The target was a DUF302 domain-containing protein from Polyporaceae, with the sequence: MSKTVVQYTARRVTHETSLPIGEVLARLDKEINKPGGGPPLFRLLREAKDRTELEEGLNALTQGRDFVYFADSAYHRWLNTYFGTTGTPQTYVYVLGNPLIAQTMLQHDLSGALHIPPRILVTEEADAPGTRIVYDDPASTIPVPRSAGESVYAELQGAAETLSEKLEELVQTIIRQDQA

The starting binder was a nanobody (VHH), numbered sequentially along its chain: QVQLVESGGGSVQAGGSLRLSCAASGTTDSIEVMGWFRQAPGKEREGVAALLTRLRGTYYADSVKGRFTVSLDNAKNTVYLQMNSLKPEDTALYYCAARSKATPLKVKPEDYDYWGQGTQVTVSA

Predicted starting complex, target first:
Amino acid sequence: MSKTVVQYTARRVTHETSLPIGEVLARLDKEINKPGGGPPLFRLLREAKDRTELEEGLNALTQGRDFVYFADSAYHRWLNTYFGTTGTPQTYVYVLGNPLIAQTMLQHDLSGALHIPPRILVTEEADAPGTRIVYDDPASTIPVPRSAGESVYAELQGAAETLSEKLEELVQTIIRQDQA
Amino acid sequence: QVQLVESGGGSVQAGGSLRLSCAASGTTDSIEVMGWFRQAPGKEREGVAALLTRLRGTYYADSVKGRFTVSLDNAKNTVYLQMNSLKPEDTALYYCAARSKATPLKVKPEDYDYWGQGTQVTVSA
């Protein structure tokens, strides 16, 4: 019987945009195929018979993009209930990912599942118009050694960096404003 | 130690509007809730509106919903009460109050740690 604690430094990425949260969420839902994701994704993962069926189903759900919708939670709703208030700034946590990307990391370290699929926080600004989008950089949270001083596999590090790049690209897409 | 100073009270005819202000000073970073109470002659002090200073959720008594709006200017540590469509029944001494505990809101005077001096609002028919 043992317990091990490893401290590590994570990078928190924050983007701010003047776009209202409804517009940001609409763009996010489109980029990750929210209408097609969720329950159909989980059914595919449970019922696919082999690699081919899994790959074909996942490619159909992602629709040529990097990610598919898993789930979301609206924290402002239950906070209003608990405190007896209205008007708490909208605050959503989205879970989104792609098992075809996830396996490139999980094949090296199953503990990576703690941070796979990644989460994005999308919240209204309280003191100004606009929306804040936050995520913890996958390259800083997934390739973490099992104990102090141990190294991680280079392939795990590289795959996590690729996930970081794709996640940043997604966020840039949903906050991009049209040129006048 | 927190000090609260209200302003903006006065007399207005029914249907009119007033805006109350409450400036907080002192150790204001400990304040979790700011709220407004009122007391008419011969009546107990009652909660009118409240705001969670960090989460920004708001509460309104049923008698003022849709007519009153509470807001916070965080840079000035000032909470406002915009009172529209005023009625003679709104006539009272209005108090600003604050507390350090952000538990589920029950707008009871005994739950508040700090109080202003009060500002009079008089609404004539």
């Amino acid at each position: 019987m043992s317990k091990t604690v490893v401290q590590y430094t994570a990078r928190r990425v924050t983007h701010e945009t003047s776009l209202p949260i409804g517009e940001v969420l609409a763009r996010l839902d489109k980029e990750i195929n929210k209408p097609g994701g969720g329950p159909p994704l989980f059914r595919l993962l449970r019922e696919a018979k082999d690699r081919t069926e899994l790959e074909e189903g996942l490619n159909a759900l992602t629709q040529g993009r990097d990610f598919v919708y898993f789930a979301d939670s609206a924290y402002h709703r239950w906070l209003n209930t608990y405190f007896g208030t209205t008007g708490t700034p909208q605050t959503y946590v989205y879970v989104l990912g792609n098992p075809l990307i996830a396996q490139t990391m999980l094949q090296h370290d199953l503990s990576g599942a703690l941070h796979i699929p990644p989460r994005i926080l999308v919240t209204e600004e309280a003191d100004a118009p606009g929306t804040r989008i936050v995520y913890d950089d996958p390259a800083s949270t997934i390739p973490v050694p099992r104990s102090a001083g141990e190294s991680v596999y280079a392939e795990l590090q590289g795959a996590a960096e690729t996930l970081s790049e794709k996640l940043e690209e997604l966020v840039q897409t949903i906050i991009r404003q049209d040129q006048a | 130690q927190v000090q609260l100073v209200e302003s903006g009270g006065g007399s207005v005819q029914a249907g009119g509007s007033l805006r109350l202000s409450c400036a907080a000073s002192g150790t204001t970073d400990s304040i979790e809730v700011m709220g407004w109470f009122r007391q008419a002659p011969g009546k107990e002090r009652e909660g009118v509106a409240a705001l969670l200073t960090r989460l920004r959720g708001t509460y309104y008594a049923d008698s003022v919903k849709g007519r009153f709006t509470v807001s916070l200017d965080n840079a000035k540590n000032t909470v406002y009460l915009q009172m529209n469509s005023l009625k003679p029944e709104d006539t009272a001494l209005y108090y600003c109050a604050a507390r350090s505990k952000a538990t589920p809101l029950k707008v009871k005077p005994e739950d508040y740690d700090y109080w202003g001096q009060g500002t009079q609002v008089t609404v004539s028919a």

All structures and effects on binding were computed rather than measured, each verdict reflecting a model's assessment of the predicted interface.

## Step 1: L55F

The first mutation, L55F, enlarged a CDR2 leucine that rested against target Phe83. With L55F in place, the binder was predicted to fall far short of the starting design, which remained the baseline. The variant could not be placed reliably on the target. Both side chains are hydrophobic, so size or shape probably mattered here.

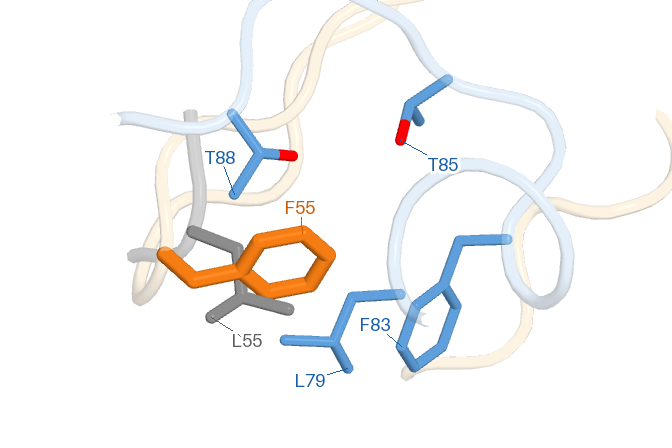
L55F beside target Leu79, Phe83, Thr85 and Thr88, with the old side chain in gray, the new one in orange and target residues in blue. In every panel, a dashed line is a polar contact in that particular model; the description keeps to bonds found in a majority of the models.

## Step 2: R56F

Arg56 of CDR2, replaced in R56F, lay against target Pro89 and Ala126 and formed a salt bridge with target Asp127. The mutation was evaluated for its effect on binding, and the prediction was strongly unfavorable. No dependable binding arrangement emerged, plausibly because phenylalanine has no positive charge to pair with the aspartate.

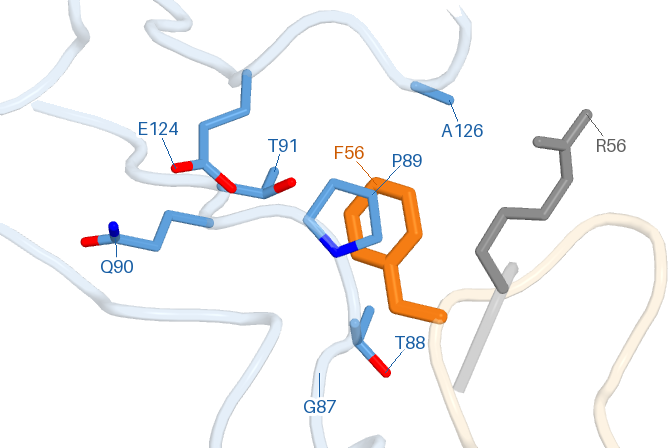
R56F overlaid on the baseline pose, near target Thr88, Pro89, Glu124 and Ala126.

## Step 3: L52Y/T58Q

L52Y/T58Q altered two CDR2 residues: Leu52 touched target Phe83 and Thr85, while Thr58 hydrogen-bonded to the backbone of target Thr86 through both its main chain and its side chain. The computed binding outlook was strongly negative. The model left the binder's position uncertain. A bulkier, more polar tyrosine may have fitted poorly in the leucine's space, although neither mutation was tested alone.

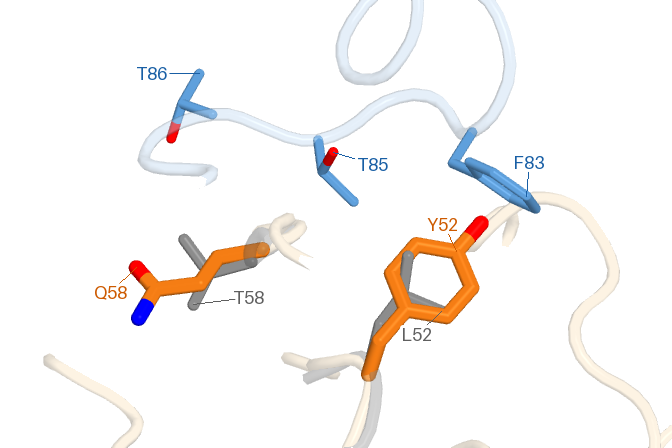
L52Y/T58Q superimposed on the baseline pose, with target Phe83, Thr85 and Thr86.

## Step 4: A102L/P104Y

In CDR3, A102L/P104Y replaced an alanine that grazed target Phe83 and a proline that sat against target Tyr82. In the presence of both mutations, predicted binding appeared essentially unaffected, and the pair was not retained. Binder Leu102 now packed against target Phe83, and binder Tyr104 spanned target Tyr82, Phe83 and Gly84. The contacts did not explain why this wider coverage brought no gain.

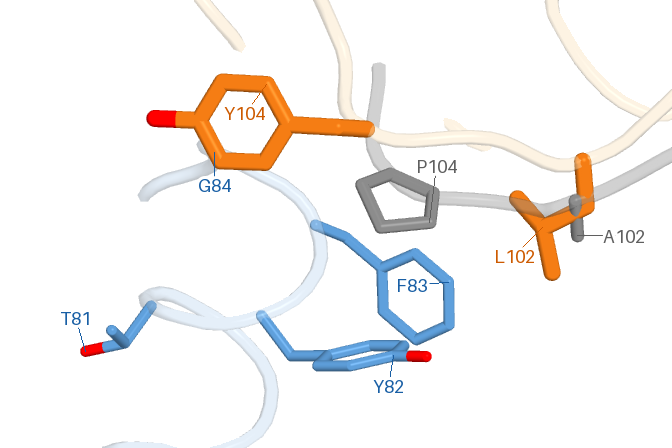
A102L/P104Y alongside target Thr81, Tyr82, Phe83 and Gly84.

## Step 5: T58R/P104Y

T58R/P104Y changed the threonine bonded to target Thr86 and the proline lying on target Tyr82. The combination was expected to weaken binding severely. It yielded no trustworthy complex. Since tyrosine at binder position 104 had been tolerated in step 4, suspicion fell on the arginine, though that tolerance might have depended on the accompanying Leu102.

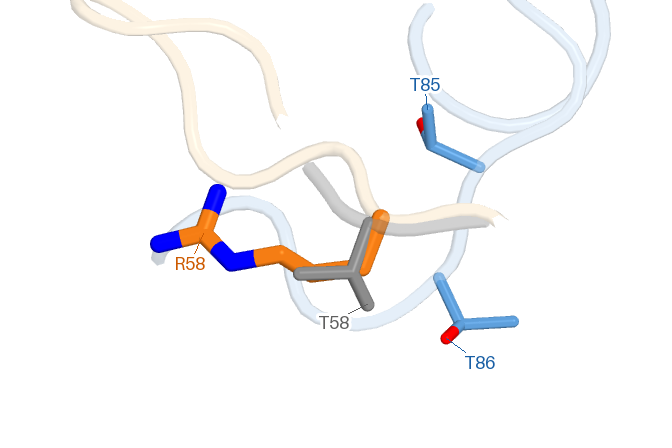
T58R overlaid on the baseline pose, next to target Thr85 and Thr86.

## Step 6: T103G/E110S

T103G/E110S affected two peripheral CDR3 residues: Thr103 only brushed target Phe83, and Glu110 had no persistent contact with the target. With these mutations in place, the binder was predicted to roughly match the baseline, which was kept. The new glycine also skimmed Phe83, and the serine found no steady partner, suggesting that neither original side chain contributed much to this interface.

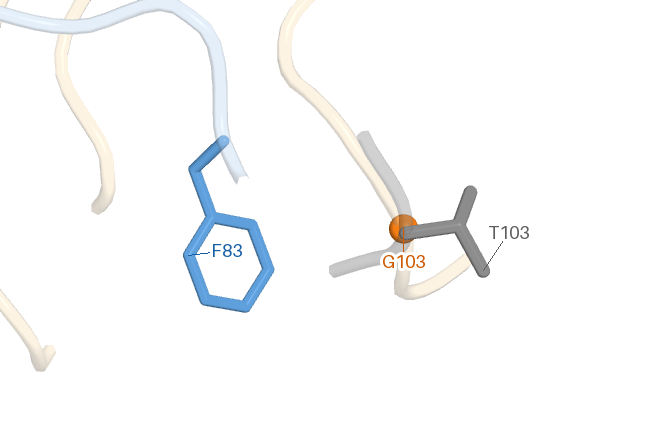
T103G beside target Phe83.

## Step 7: G57N/T58Y

In CDR2, G57N/T58Y replaced a glycine in light contact with the target loop from Thr85 to Thr88, together with the threonine bonded to target Thr86. When the pair was assessed, the computational call was strongly unfavorable. No reliable placement was found. Glycine permits close approach and unusual backbone angles, so adding a side chain may have disturbed the neighboring backbone pairing, but the bulky tyrosine could equally have been responsible.

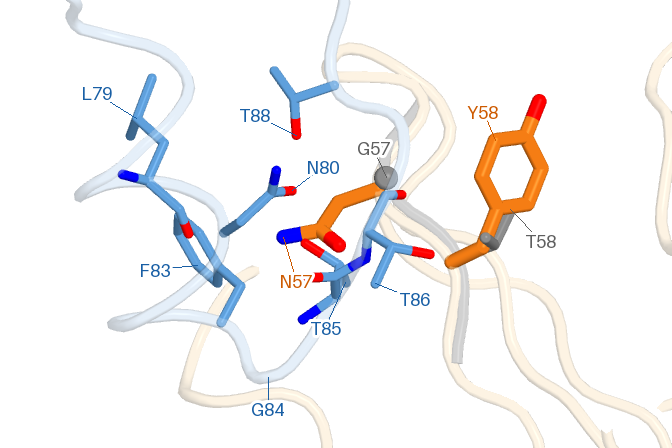
G57N/T58Y laid onto the baseline pose, with target Asn80, Phe83, Thr85, Thr86 and Thr88.

## Step 8: L55R/Y59Q

L55R/Y59Q exchanged the leucine resting on target Phe83 and a CDR2 tyrosine that scarcely reached target Gly84. The predicted outlook for binding was far poorer than for the baseline. The model could not settle on a complex. A charged arginine was probably a poor substitute at a hydrophobic contact, although its effect could not be separated from that of Y59Q.

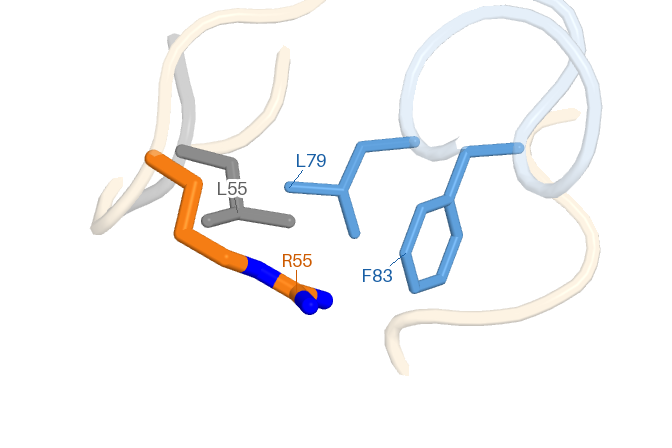
L55R superimposed on the baseline pose, near target Leu79 and Phe83.

## Step 9: T58K/A102L

T58K/A102L replaced the threonine hydrogen-bonded to target Thr86 and the alanine at the edge of target Phe83. In the presence of this pair, modelled binding appeared enhanced, and the variant became the baseline. Binder Lys58 kept the main-chain bond to Thr86 but lost the side-chain bond, which was evidently dispensable. Binder Leu102 reached the Phe83 ring and plausibly buried more of its nonpolar surface. Neither mutation could be credited alone, particularly as the same leucine contact had accompanied no gain in step 4.

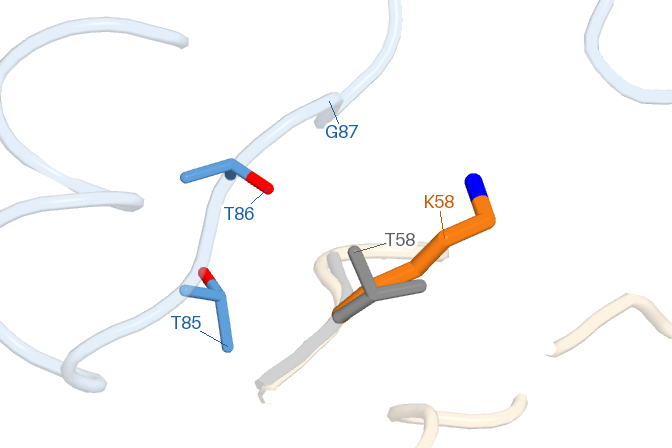
T58K alongside target Thr85, Thr86 and Gly87.

## Step 10: R56K/G57D

R56K/G57D removed the arginine that engaged target Pro89, Ala126 and Asp127, and the glycine that lightly touched target Asn80, Thr85, Thr86 and Thr88. These mutations were expected to weaken binding greatly and were not carried forward. The resulting complex was too uncertain to interpret. Lysine preserves the charge but lacks arginine's reach and flat guanidinium group, while aspartate may have crowded the loop or been repelled by target Asp127.

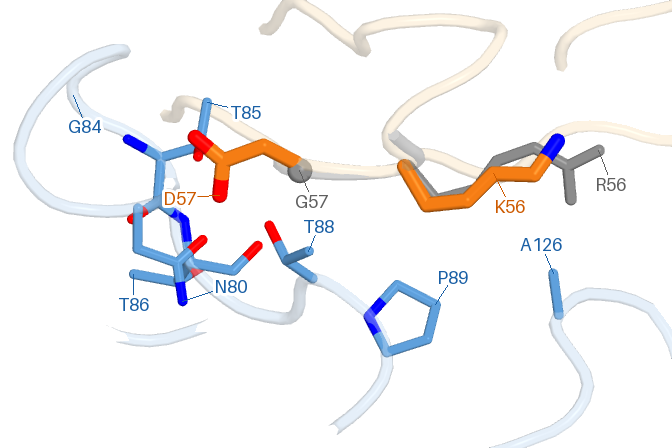
R56K/G57D overlaid on the baseline pose, with target Asn80, Thr85, Thr86, Thr88, Pro89 and Ala126.

## Step 11: T103G

T103G alone removed a side chain that had no stable target contact in this baseline. With glycine in place, the binder was predicted to perform about as well as before, and the threonine was kept. Binder Gly103 made only glancing contact with target Phe83, consistent with a position at the margin of the interface.

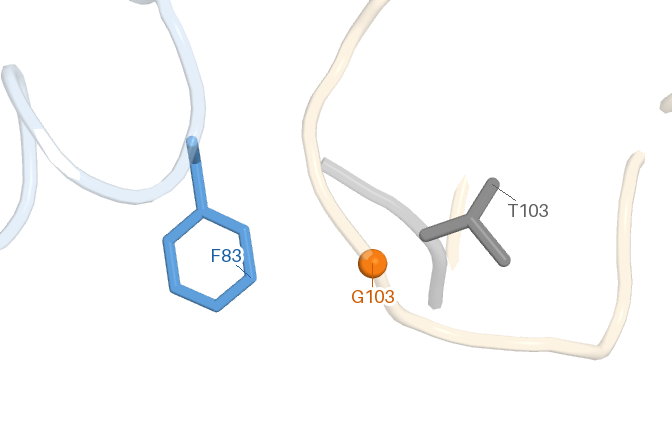
T103G near target Phe83.

## Step 12: K58Q/L105I

K58Q/L105I changed two residues that paired with the target backbone to backbone: CDR2 Lys58 with target Thr86, and CDR3 Leu105 with target Phe83. Their joint effect on binding was evaluated, and the prediction was favorable, so both entered the baseline. The hydrogen bonds survived, and binder Ile105 also packed against target Thr85. The β-branched isoleucine may have steadied the local backbone, though the glutamine could also have contributed. Its acceptance here pointed to L52Y as the likelier difficulty in step 3.

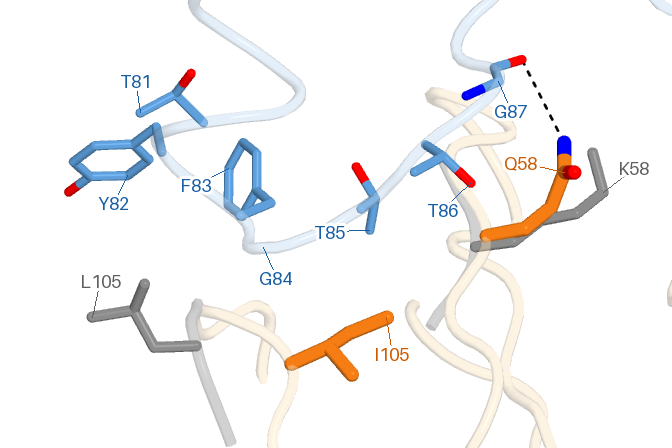
K58Q/L105I along the target segment from Thr81 to Gly87.

## Step 13: L55F

L55F was applied to the new baseline, where binder Leu55 still lay against target Phe83. The computed binding outlook was negative, and the leucine stayed. This time the complex could be modelled, and the phenylalanine maintained contact with Phe83. Contact alone therefore did not explain the loss; the rigid ring may have fitted less closely than leucine.

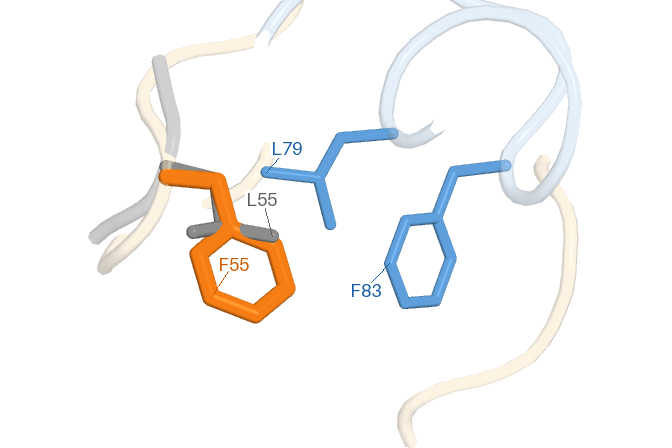
L55F beside target Leu79 and Phe83.

## Step 14: L55H

L55H placed histidine at the same contact with target Phe83. In its presence, predicted binding appeared sharply diminished. Binder His55 left Phe83 and only grazed target Thr88 and Pro89, while binder Leu52 lost its packing against target Thr85. A polar ring seemed to unsettle neighboring CDR2 contacts as well as its own. Together with the phenylalanine and arginine variants, this suggested that position 55 needed an aliphatic side chain of moderate size.

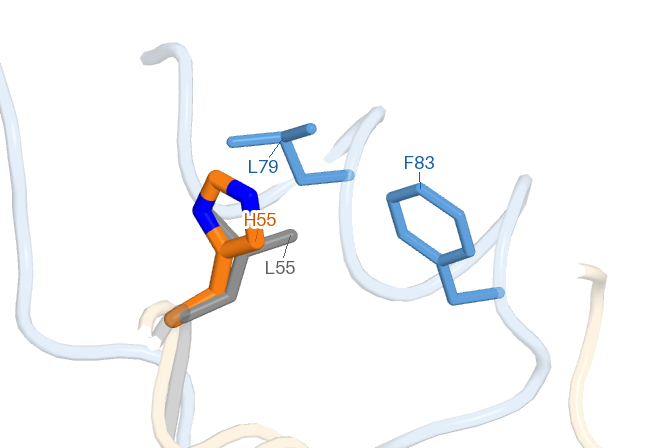
L55H near target Leu79 and Phe83.

## Step 15: L102A/I105L

L102A/I105L restored two starting residues, removing the leucine on target Phe83 and the isoleucine that bonded to that residue's backbone and touched target Thr85. The double reversion was expected to weaken binding and was discarded. Binder Ala102 had no lasting contact, whereas binder Leu105 kept both the hydrogen bond and the Thr85 packing. Lost coverage of Phe83 was thus the more visible explanation, although the two reversions were not separated.

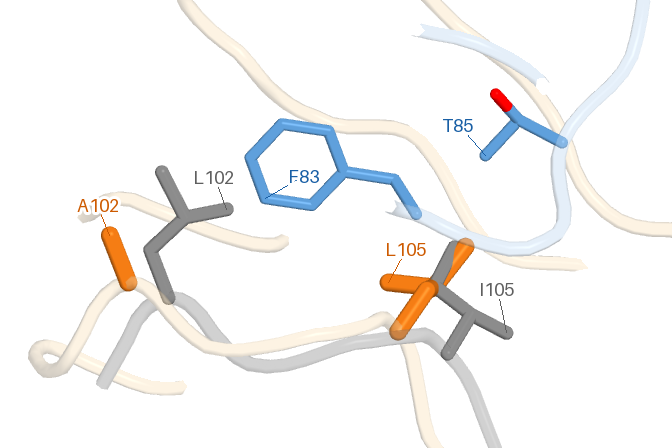
L102A/I105L with target Phe83 and Thr85.

## Step 16: T103W/P104V

T103W/P104V replaced a threonine that brushed target Phe83 and a proline that, in this baseline, packed against the same residue. On evaluation, the computational call was strongly unfavorable. The binder could not be positioned with confidence. Tryptophan may have been too large for the site, or exchanging proline for valine may have reshaped CDR3, although step 4 had indicated that proline was not always required.

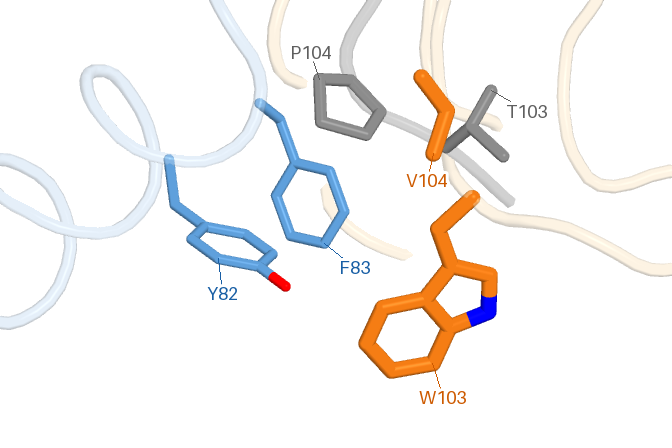
T103W/P104V laid onto the baseline pose, beside target Tyr82 and Phe83.

## Step 17: T103G

T103G was introduced with binder Thr103 in marginal contact with target Phe83. With this mutation in place, the binder was predicted to outbind the baseline, and the glycine was adopted. It still only skimmed Phe83, and binder Pro104 lost its packing on that residue, so the contacts did not account for the gain. Because T103G had been neutral in steps 6 and 11, its added flexibility may have helped only once the binder carried Gln58 and Ile105.

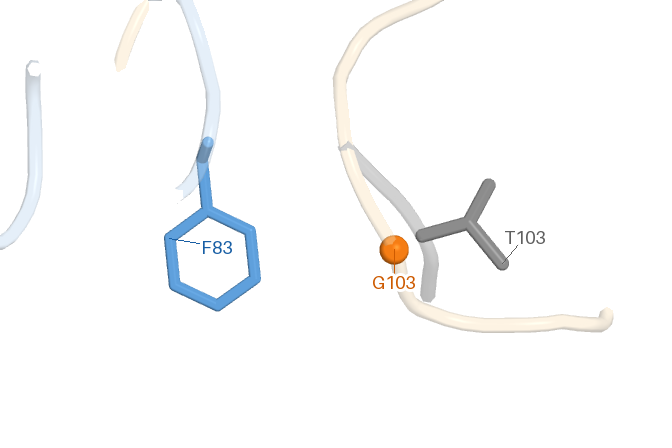
T103G next to target Phe83.

## The final design and the target's preferences

The best design carried T58Q/A102L/T103G/L105I and had the sequence: QVQLVESGGGSVQAGGSLRLSCAASGTTDSIEVMGWFRQAPGKEREGVAALLTRLRGQYYADSVKGRFTVSLDNAKNTVYLQMNSLKPEDTALYYCAARSKLGPIKVKPEDYDYWGQGTQVTVSA

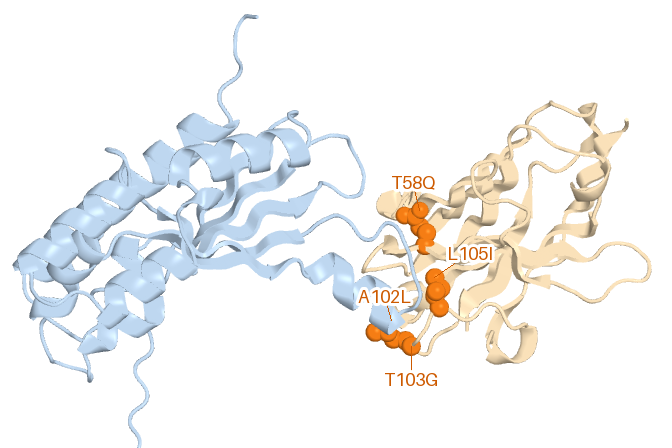
The whole final complex, with the target in pale blue, the binder in pale orange and side chains that differ from the start as orange spheres.

This design was predicted to bind far better than the starting nanobody, although its modelled interface was only moderately confident. The site centered on target Phe83, in a helix, and the loop that followed it.

The predictions favored surrounding Phe83 with aliphatic side chains: leucines at binder positions 52, 55 and 102, with isoleucine at 105 bonding to its backbone and packing against target Gly84 and Thr85. They also favored arginine at binder position 56, where it paired with target Asp127 and lay against target Pro89 and Ala126. Binder position 58 held target Thr86 through the main chain and accommodated threonine, lysine or glutamine. Glycine appeared best left at binder position 57, while its benefit at 103 depended on the surrounding sequence.

The predictions most clearly disfavored aromatic or polar rings at binder position 55 and phenylalanine at 56. On the weaker evidence of paired mutations, they also argued against tyrosine at 52, arginine at 55, lysine at 56, asparagine or aspartate at 57, arginine or tyrosine at 58, and tryptophan at 103 combined with valine at 104.